Q: What are the two sequences?

A: The target is a NIF system FeS cluster assembly NifU N-terminal domain-containing protein, or possibly one domain of it: MVGRQRFRARVEPPIFPIMIDDLYSARILTLAANLPHAGRLPTPDGTGERTAKLCGSRATVDVTLDDQARVAAFAQDVKACALGQAAAGVLGQHVIGASVQDIQDARDAMTAMLKSGGDGPTGRFEDLRLLKQVADYPARHASTLVSLEATLEAMKNALTARTRLAGAA

The starting design is a 71-residue minibinder: QNYSEKILNKFLKFLEERKEKGELGITEEFVETVKEFVDRAIKTGNETISNILYDVYEFMKEQLELLKKLQ

Folding the sequences together gives this model.
Amino acid sequence: MVGRQRFRARVEPPIFPIMIDDLYSARILTLAANLPHAGRLPTPDGTGERTAKLCGSRATVDVTLDDQARVAAFAQDVKACALGQAAAGVLGQHVIGASVQDIQDARDAMTAMLKSGGDGPTGRFEDLRLLKQVADYPARHASTLVSLEATLEAMKNALTARTRLAGAA
Amino acid sequence: QNYSEKILNKFLKFLEERKEKGELGITEEFVETVKEFVDRAIKTGNETISNILYDVYEFMKEQLELLKKLQ
């Protein structure tokens, strides 16, 4: 409710002259409809799952890591709002080859963009800046983060499993 | 292109034409038009596209109802 109360009503029912149509842009909706790597991996190194508490958006992410602990294979099963789907789309387009730090930095920059006026992610995930207008809709913030957070969990779980196997050898 | 992708593309064109005409607000007519796209998408059986359009519809309906309460 907080973000929905930022504008007060005028003589017209709508008070958002352009932002609503720009929020659901062609790029946003195309990303949302065309998730790269949709599905699950048959034998992942790690899996992560996150649910956004307010809207119920959910992402399940599987990863396989290469010898340098970078993403070698990726799959995501995402049921989120259109904005969360778009974020998952950008993530999926650029995640192969990413390190844990790359994902952490993107998540932190995204959070700052949404909550603190930050400029948004740079580098491999810079297209997440397409979602900057979501800052005005706090109820939607968490949905745009679930895929990044699920990916962090998947990669950390894969690294934990890798450490246990290396100790056993 | 499959039929559900054609519905999404028509929806994107609708939004662009609305923007070009200067129709920038949320009205009952706009929300009902979005609902029509949702209904067409549901008939295709494509859950991804129908859920995306349903989410757009629900968001727009919420904004419309909020504006009504503030009047």

Q: What is the site like?

A: On the target, a largely hydrophobic loop, F16 to M19, leads into a helical surface bearing I20, D21, L23, L29 and A33. Nearby lie Y24, C81, A82, Y137 and the positively charged K79 and R140. The binder starts out meeting this surface with helix 1, the loop after it and helix 3.

All structures and outcomes here are computed, so they are plausible but untested by experiment. Each trial edits the baseline, the best binder so far.

Q: What does D55N + F59L do in helix 3?

A: It is predicted to be severely damaging. Binder D55 has a salt bridge to target R140 and a hydrogen bond to the backbone of target A82, while binder F59 nestles among target I20, L23, Y24, Y137 and R140. With the charge and the ring both gone, no reliable placement emerges, so the blame cannot be divided.

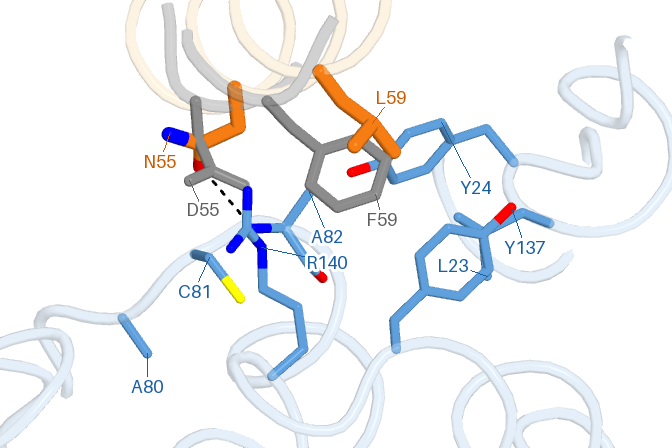
D55N + F59L near target Y24, A82 and R140, with old side chains gray, new ones orange and target residues blue. Dashes in these pictures mark polar contacts in a single prediction; some don't hold up in repeat predictions, and the text doesn't count them.

Q: How about G25A in the loop + L67M in helix 3?

A: The pair is computed to be favorable and becomes the baseline. Binder position 25 grazes target M19 instead of P17, and position 67 trades packing against target P13 for a light touch on I15. These faint contacts explain little. The binder also shifts, and its K19 gains a salt bridge to target D21, which may be the benefit.

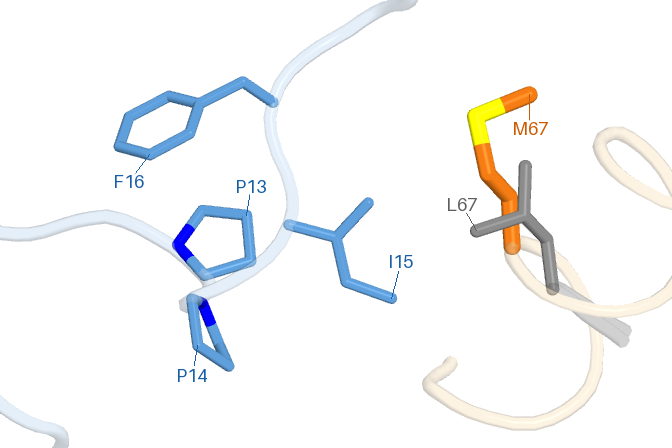
L67M beside target P13, I15 and F16.

Q: And L24F in the loop + Q63E in helix 3?

A: That is a large predicted loss. Binder L24 rests against target M19 and D21, whereas phenylalanine meets target P17 in a shifted pose. Position 63 makes only glancing contacts either way. The bridge from binder K19 to target D21 disappears, suggesting that the binder is pushed out of a useful alignment.

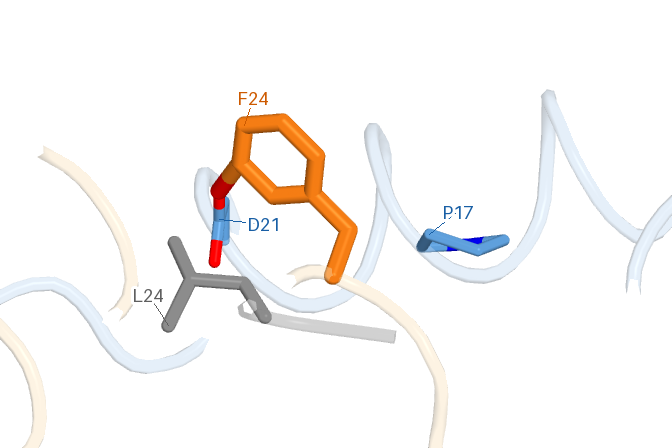
L24F with target P17 and D21, the old binder laid onto the new pose.

Q: What comes of F11M in helix 1 + V56A in helix 3?

A: They are predicted to diminish binding sharply. Binder F11 leans on target L29, a contact methionine fails to hold. Alanine at 56 still meets target Y24, but offers less nonpolar surface than valine. The salt bridges from binder K19 and E62 to target D21 and R140 also go, perhaps because thinner packing loosens the interface.

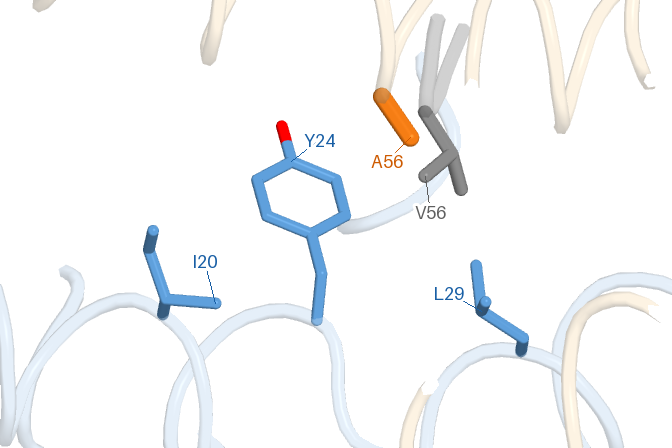
V56A among target I20, Y24 and L29.

Q: What about L8F in helix 1 + F30L in helix 2?

A: This is predicted to be beneficial, and both edits are carried forward. Binder L8 only brushes target A33, while phenylalanine spreads across target L29, T30 and A33. Leucine at 30 keeps the old ring's contact with target I20. Binder L15 now reaches that isoleucine as F59 leaves it, and binder E47 pairs with target K79. Broader coverage of the target helix is a plausible cause, though neither edit is tested alone.

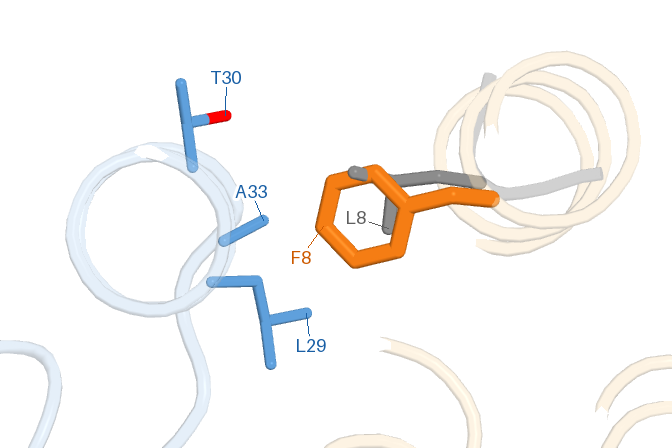
L8F alongside target L29, T30 and A33.

Q: How does N2T near the N-terminus + T48R in helix 3 fare?

A: It is predicted to be neutral, so the baseline stays. Binder position 2 has no lasting contact in either form. Arginine at 48 settles against target A33 and Q85, which threonine only skims, but the bridge from binder E47 to target K79 is lost. The changes may cancel.

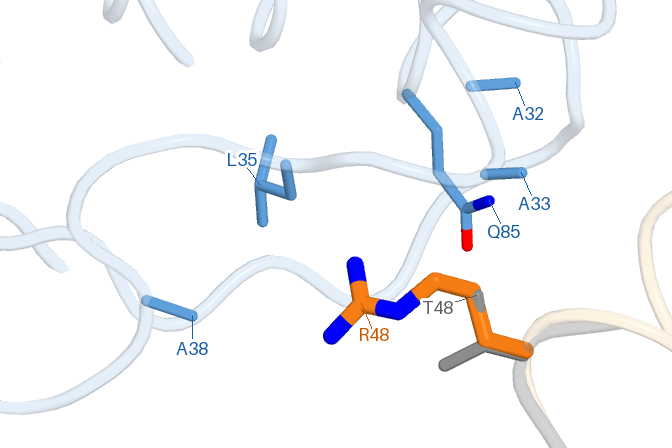
T48R near target A32, A33 and Q85.

Q: And L15E in helix 1 + A25R in the loop?

A: The result is computed to be strongly unfavorable. Binder L15 gives up hydrophobic contact with target I20, and glutamate puts a negative charge near target D21, probably repelling it. Binder A25 lies against target M19, while arginine merely grazes I18. Binder K19 loses its salt bridge, and binder L24 its backbone hydrogen bond to target I20.

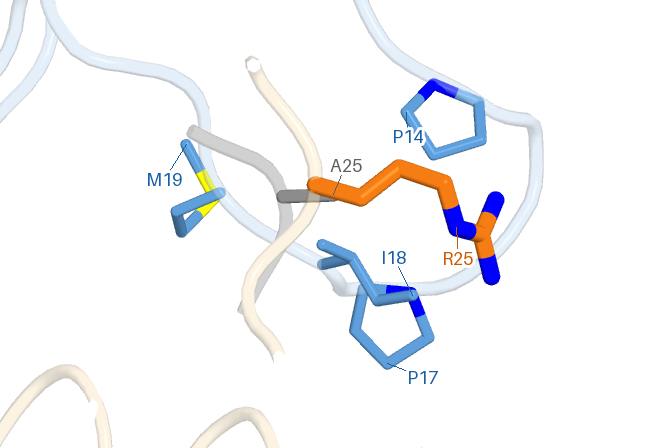
A25R beside target P17, I18 and M19.

Q: What happens with L15M in helix 1 + V34I in helix 2?

A: They are predicted to be tolerated, without displacing the baseline. Methionine preserves leucine's contact with target I20, consistent with position 15 suiting a nonpolar chain. Binder position 34 loses only a faint touch on the same residue. The bridge from binder E47 to target K79 goes again, apparently at little cost.

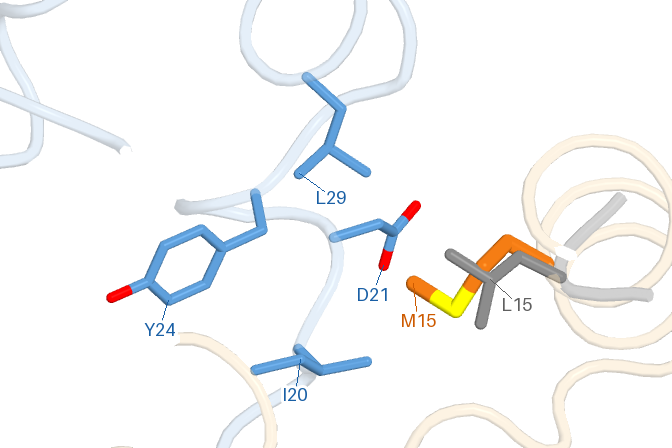
L15M near target I20, D21 and Y24.

Q: What does F11L in helix 1 + F59M in helix 3 do?

A: It is predicted to be highly deleterious. Leucine at 11, like methionine earlier, loses target L29. Binder F59 now spans target I18, L23, Y24 and Y137, and methionine retains just the tyrosines. Binder K19's salt bridge and L24's backbone hydrogen bond vanish too. The rings seem to fill space that these replacements cannot, though their separate contributions are unknown.

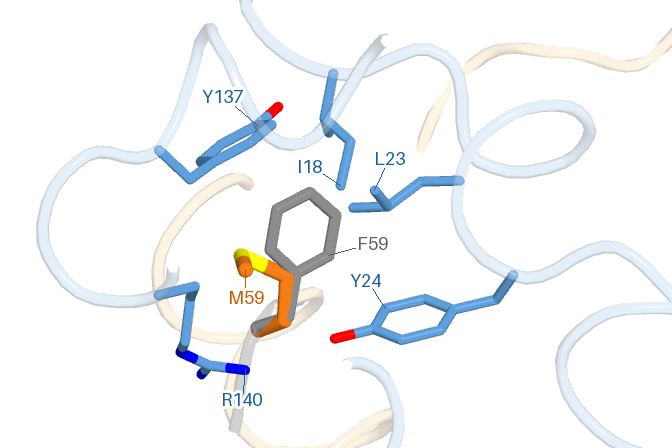
F59M among target I18, L23, Y24 and Y137.

Q: How about V38A in helix 2 + M60A in helix 3?

A: The predicted effect is neutral, and neither edit is kept. Binder position 38 stays clear of the target. Alanine at 60 only brushes target I20, which methionine packs against, and binder L15 also loses that contact. Binder I26 moves in against the isoleucine, possibly compensating.

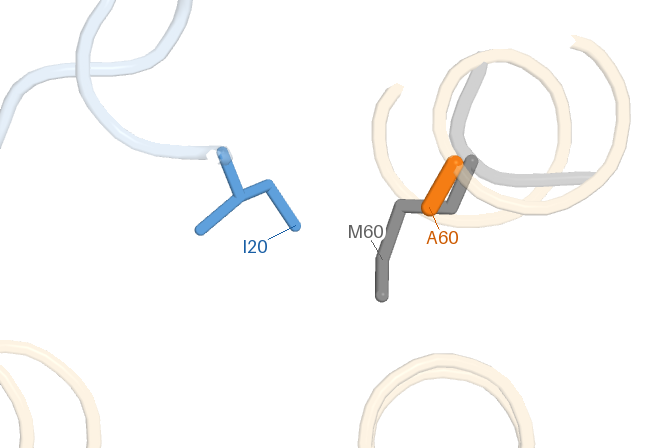
M60A next to target I20.

Q: And M60N + E62D, both in helix 3?

A: Here the predicted loss is large. Asparagine only skims target I18 and I20, and the shorter aspartate drops E62's salt bridge to target R140. The pose shifts, taking binder F8 off the target helix as binder F37 arrives there. Since alanine at 60 is tolerated in the previous trial, lost bulk alone is an unlikely cause. The added polarity or the broken bridge fits better.

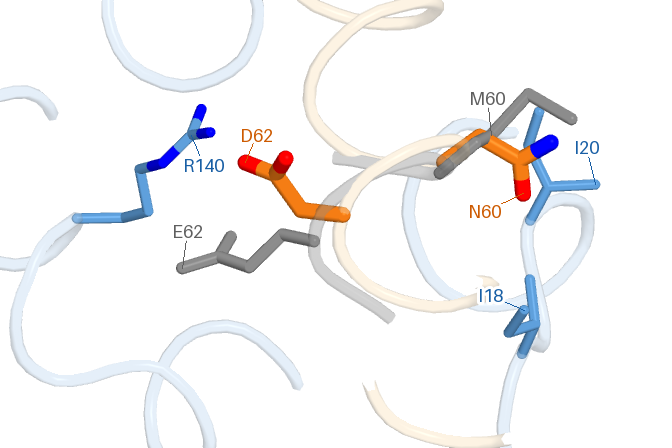
M60N + E62D with target I18, I20 and R140.

Q: What comes of K19R in helix 1 + L30W in helix 2?

A: They are predicted to diminish binding greatly. Arginine keeps the salt bridge to target D21, and tryptophan still meets target I20. However, binder L15 loses its contact with that isoleucine, and binder L24 its backbone hydrogen bond to it. The bulky tryptophan may crowd its neighbours, although arginine could contribute.

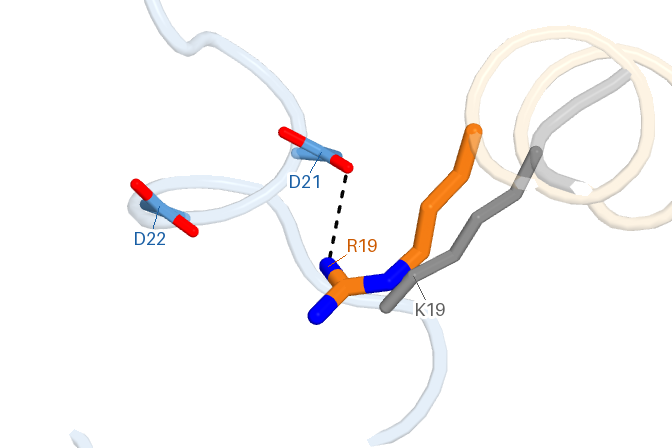
K19R beside target D21 and D22.

Q: What about K19Y in helix 1 + V34F in helix 2?

A: This pair is computed to be very unfavorable. Tyrosine lies against target D21 but cannot replace lysine's charge pairing. Phenylalanine at 34 turns a faint touch on target I20 into real packing, while binder L15 loses its place there. Both the missing charge and crowding are possible causes.

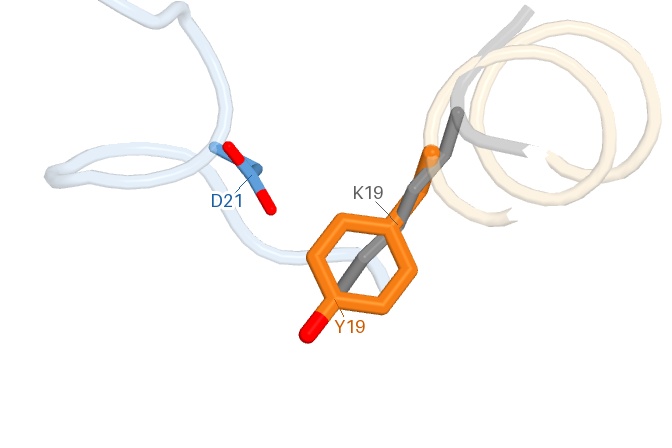
K19Y next to target D21.

Q: And K19F in helix 1 + A25F in the loop?

A: That is predicted to be deleterious. Again a ring rests on target D21 in place of a salt bridge. Phenylalanine at 25 adds target P17 to alanine's contact with M19, while binder E47 loses its bridge to target K79. The extra packing seems not to repay the lost charge pairing.

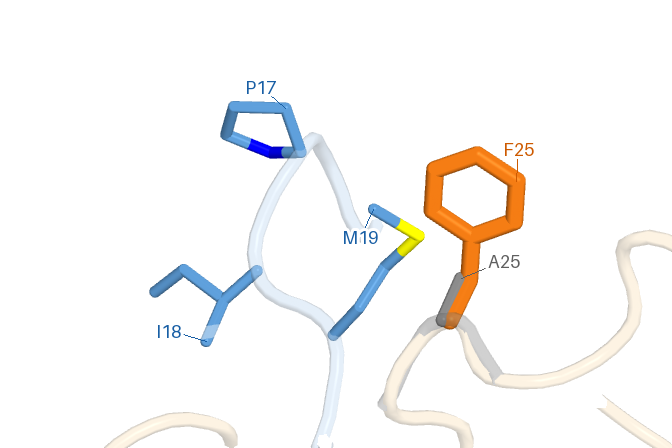
A25F with target P17, I18 and M19, the old binder laid onto the new pose.

Q: How does F8L in helix 1 + T48W in helix 3 fare?

A: It is predicted to be damaging. Tryptophan improves on threonine's light touch, hydrogen bonding to the backbone of target A32 and A33 and packing against target A33, L35, V78 and Q85. Leucine at 8, though, only grazes the helical patch that phenylalanine covers. This supports a role for binder F8, but tryptophan may carry a cost of its own.

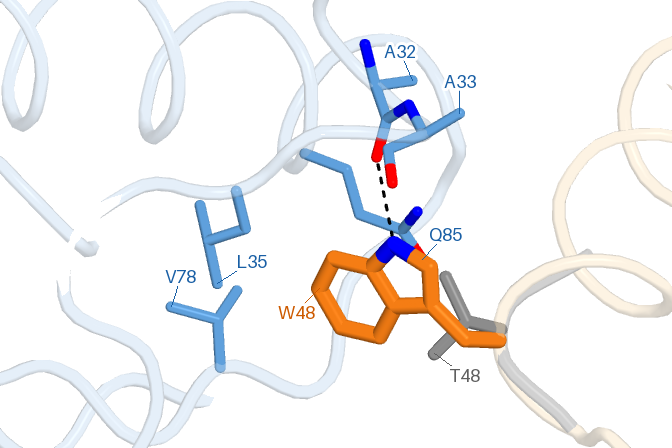
T48W among target A32, A33, L35, V78 and Q85.

Q: What does V56A + Q63P do in helix 3?

A: It brings a steep predicted loss. Binder position 56 still meets target Y24, and 63 still meets target I18, but the salt bridges to target K79 and R140 disappear. Proline cannot donate a backbone hydrogen bond and may distort the helix. V56A also features in an earlier large loss, so it too is suspect.

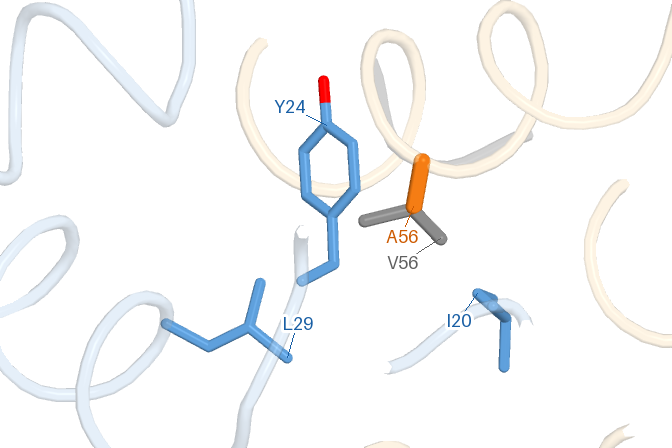
V56A near target I20, Y24 and L29.

Q: And D55Y + F59L, also in helix 3?

A: The pair is predicted to be severely damaging, leaving no dependable bound arrangement. Binder D55 fits against target C81 and A82 and hydrogen bonds to the latter's backbone, a spot where tyrosine may be too large. Leucine removes the ring that meets target Y24 and Y137. F59L is common to both trials that lose a reliable pose, but each also alters D55.

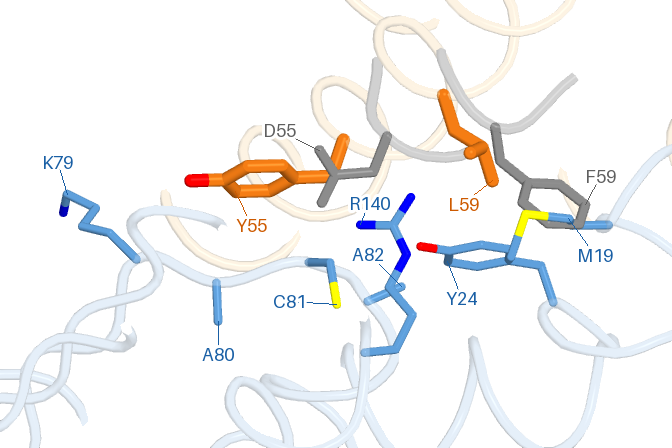
D55Y + F59L near target Y24, C81, A82 and R140.

Q: Which design is best overall?

A: The one carrying L8F + G25A + F30L + L67M. It is predicted to be far more favorable than the start, with a confidently modelled interface: QNYSEKIFNKFLKFLEERKEKGELAITEELVETVKEFVDRAIKTGNETISNILYDVYEFMKEQLELMKKLQ

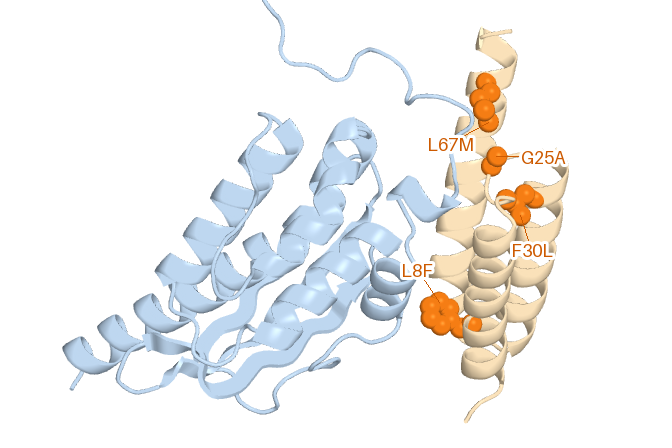
The whole final complex, with the target pale blue, the binder pale orange and side chains that differ from the start as orange spheres.

Q: What does this target want from a binder?

A: With the caution that every edit is tested in a pair, the predictions favor a broad hydrophobic face edged by charge pairs. Binder F8 and F11 supply rings for the helix around target L29, and binder I52 covers target A32, A33 and A82. Binder V56 and F59 meet target Y24, with the ring also reaching target Y137. Moderate nonpolar chains at binder 15, 30 and 60 surround target I20, while binder L24 and I26 form backbone hydrogen bonds with target I20 and I18.

Among polar contacts, the predictions favor a positive residue at binder 19 for target D21, aspartate at 55 for the backbone of target A82, and glutamate at 62 for target R140. The bridge to target K79 looks more dispensable, and binder positions 2 and 38 appear permissive.

They argue against removing the rings at binder 8, 11 and 59, shrinking V56, or putting proline in helix 3. They also disfavor negative charge near target D21, and added bulk or polarity around target I20.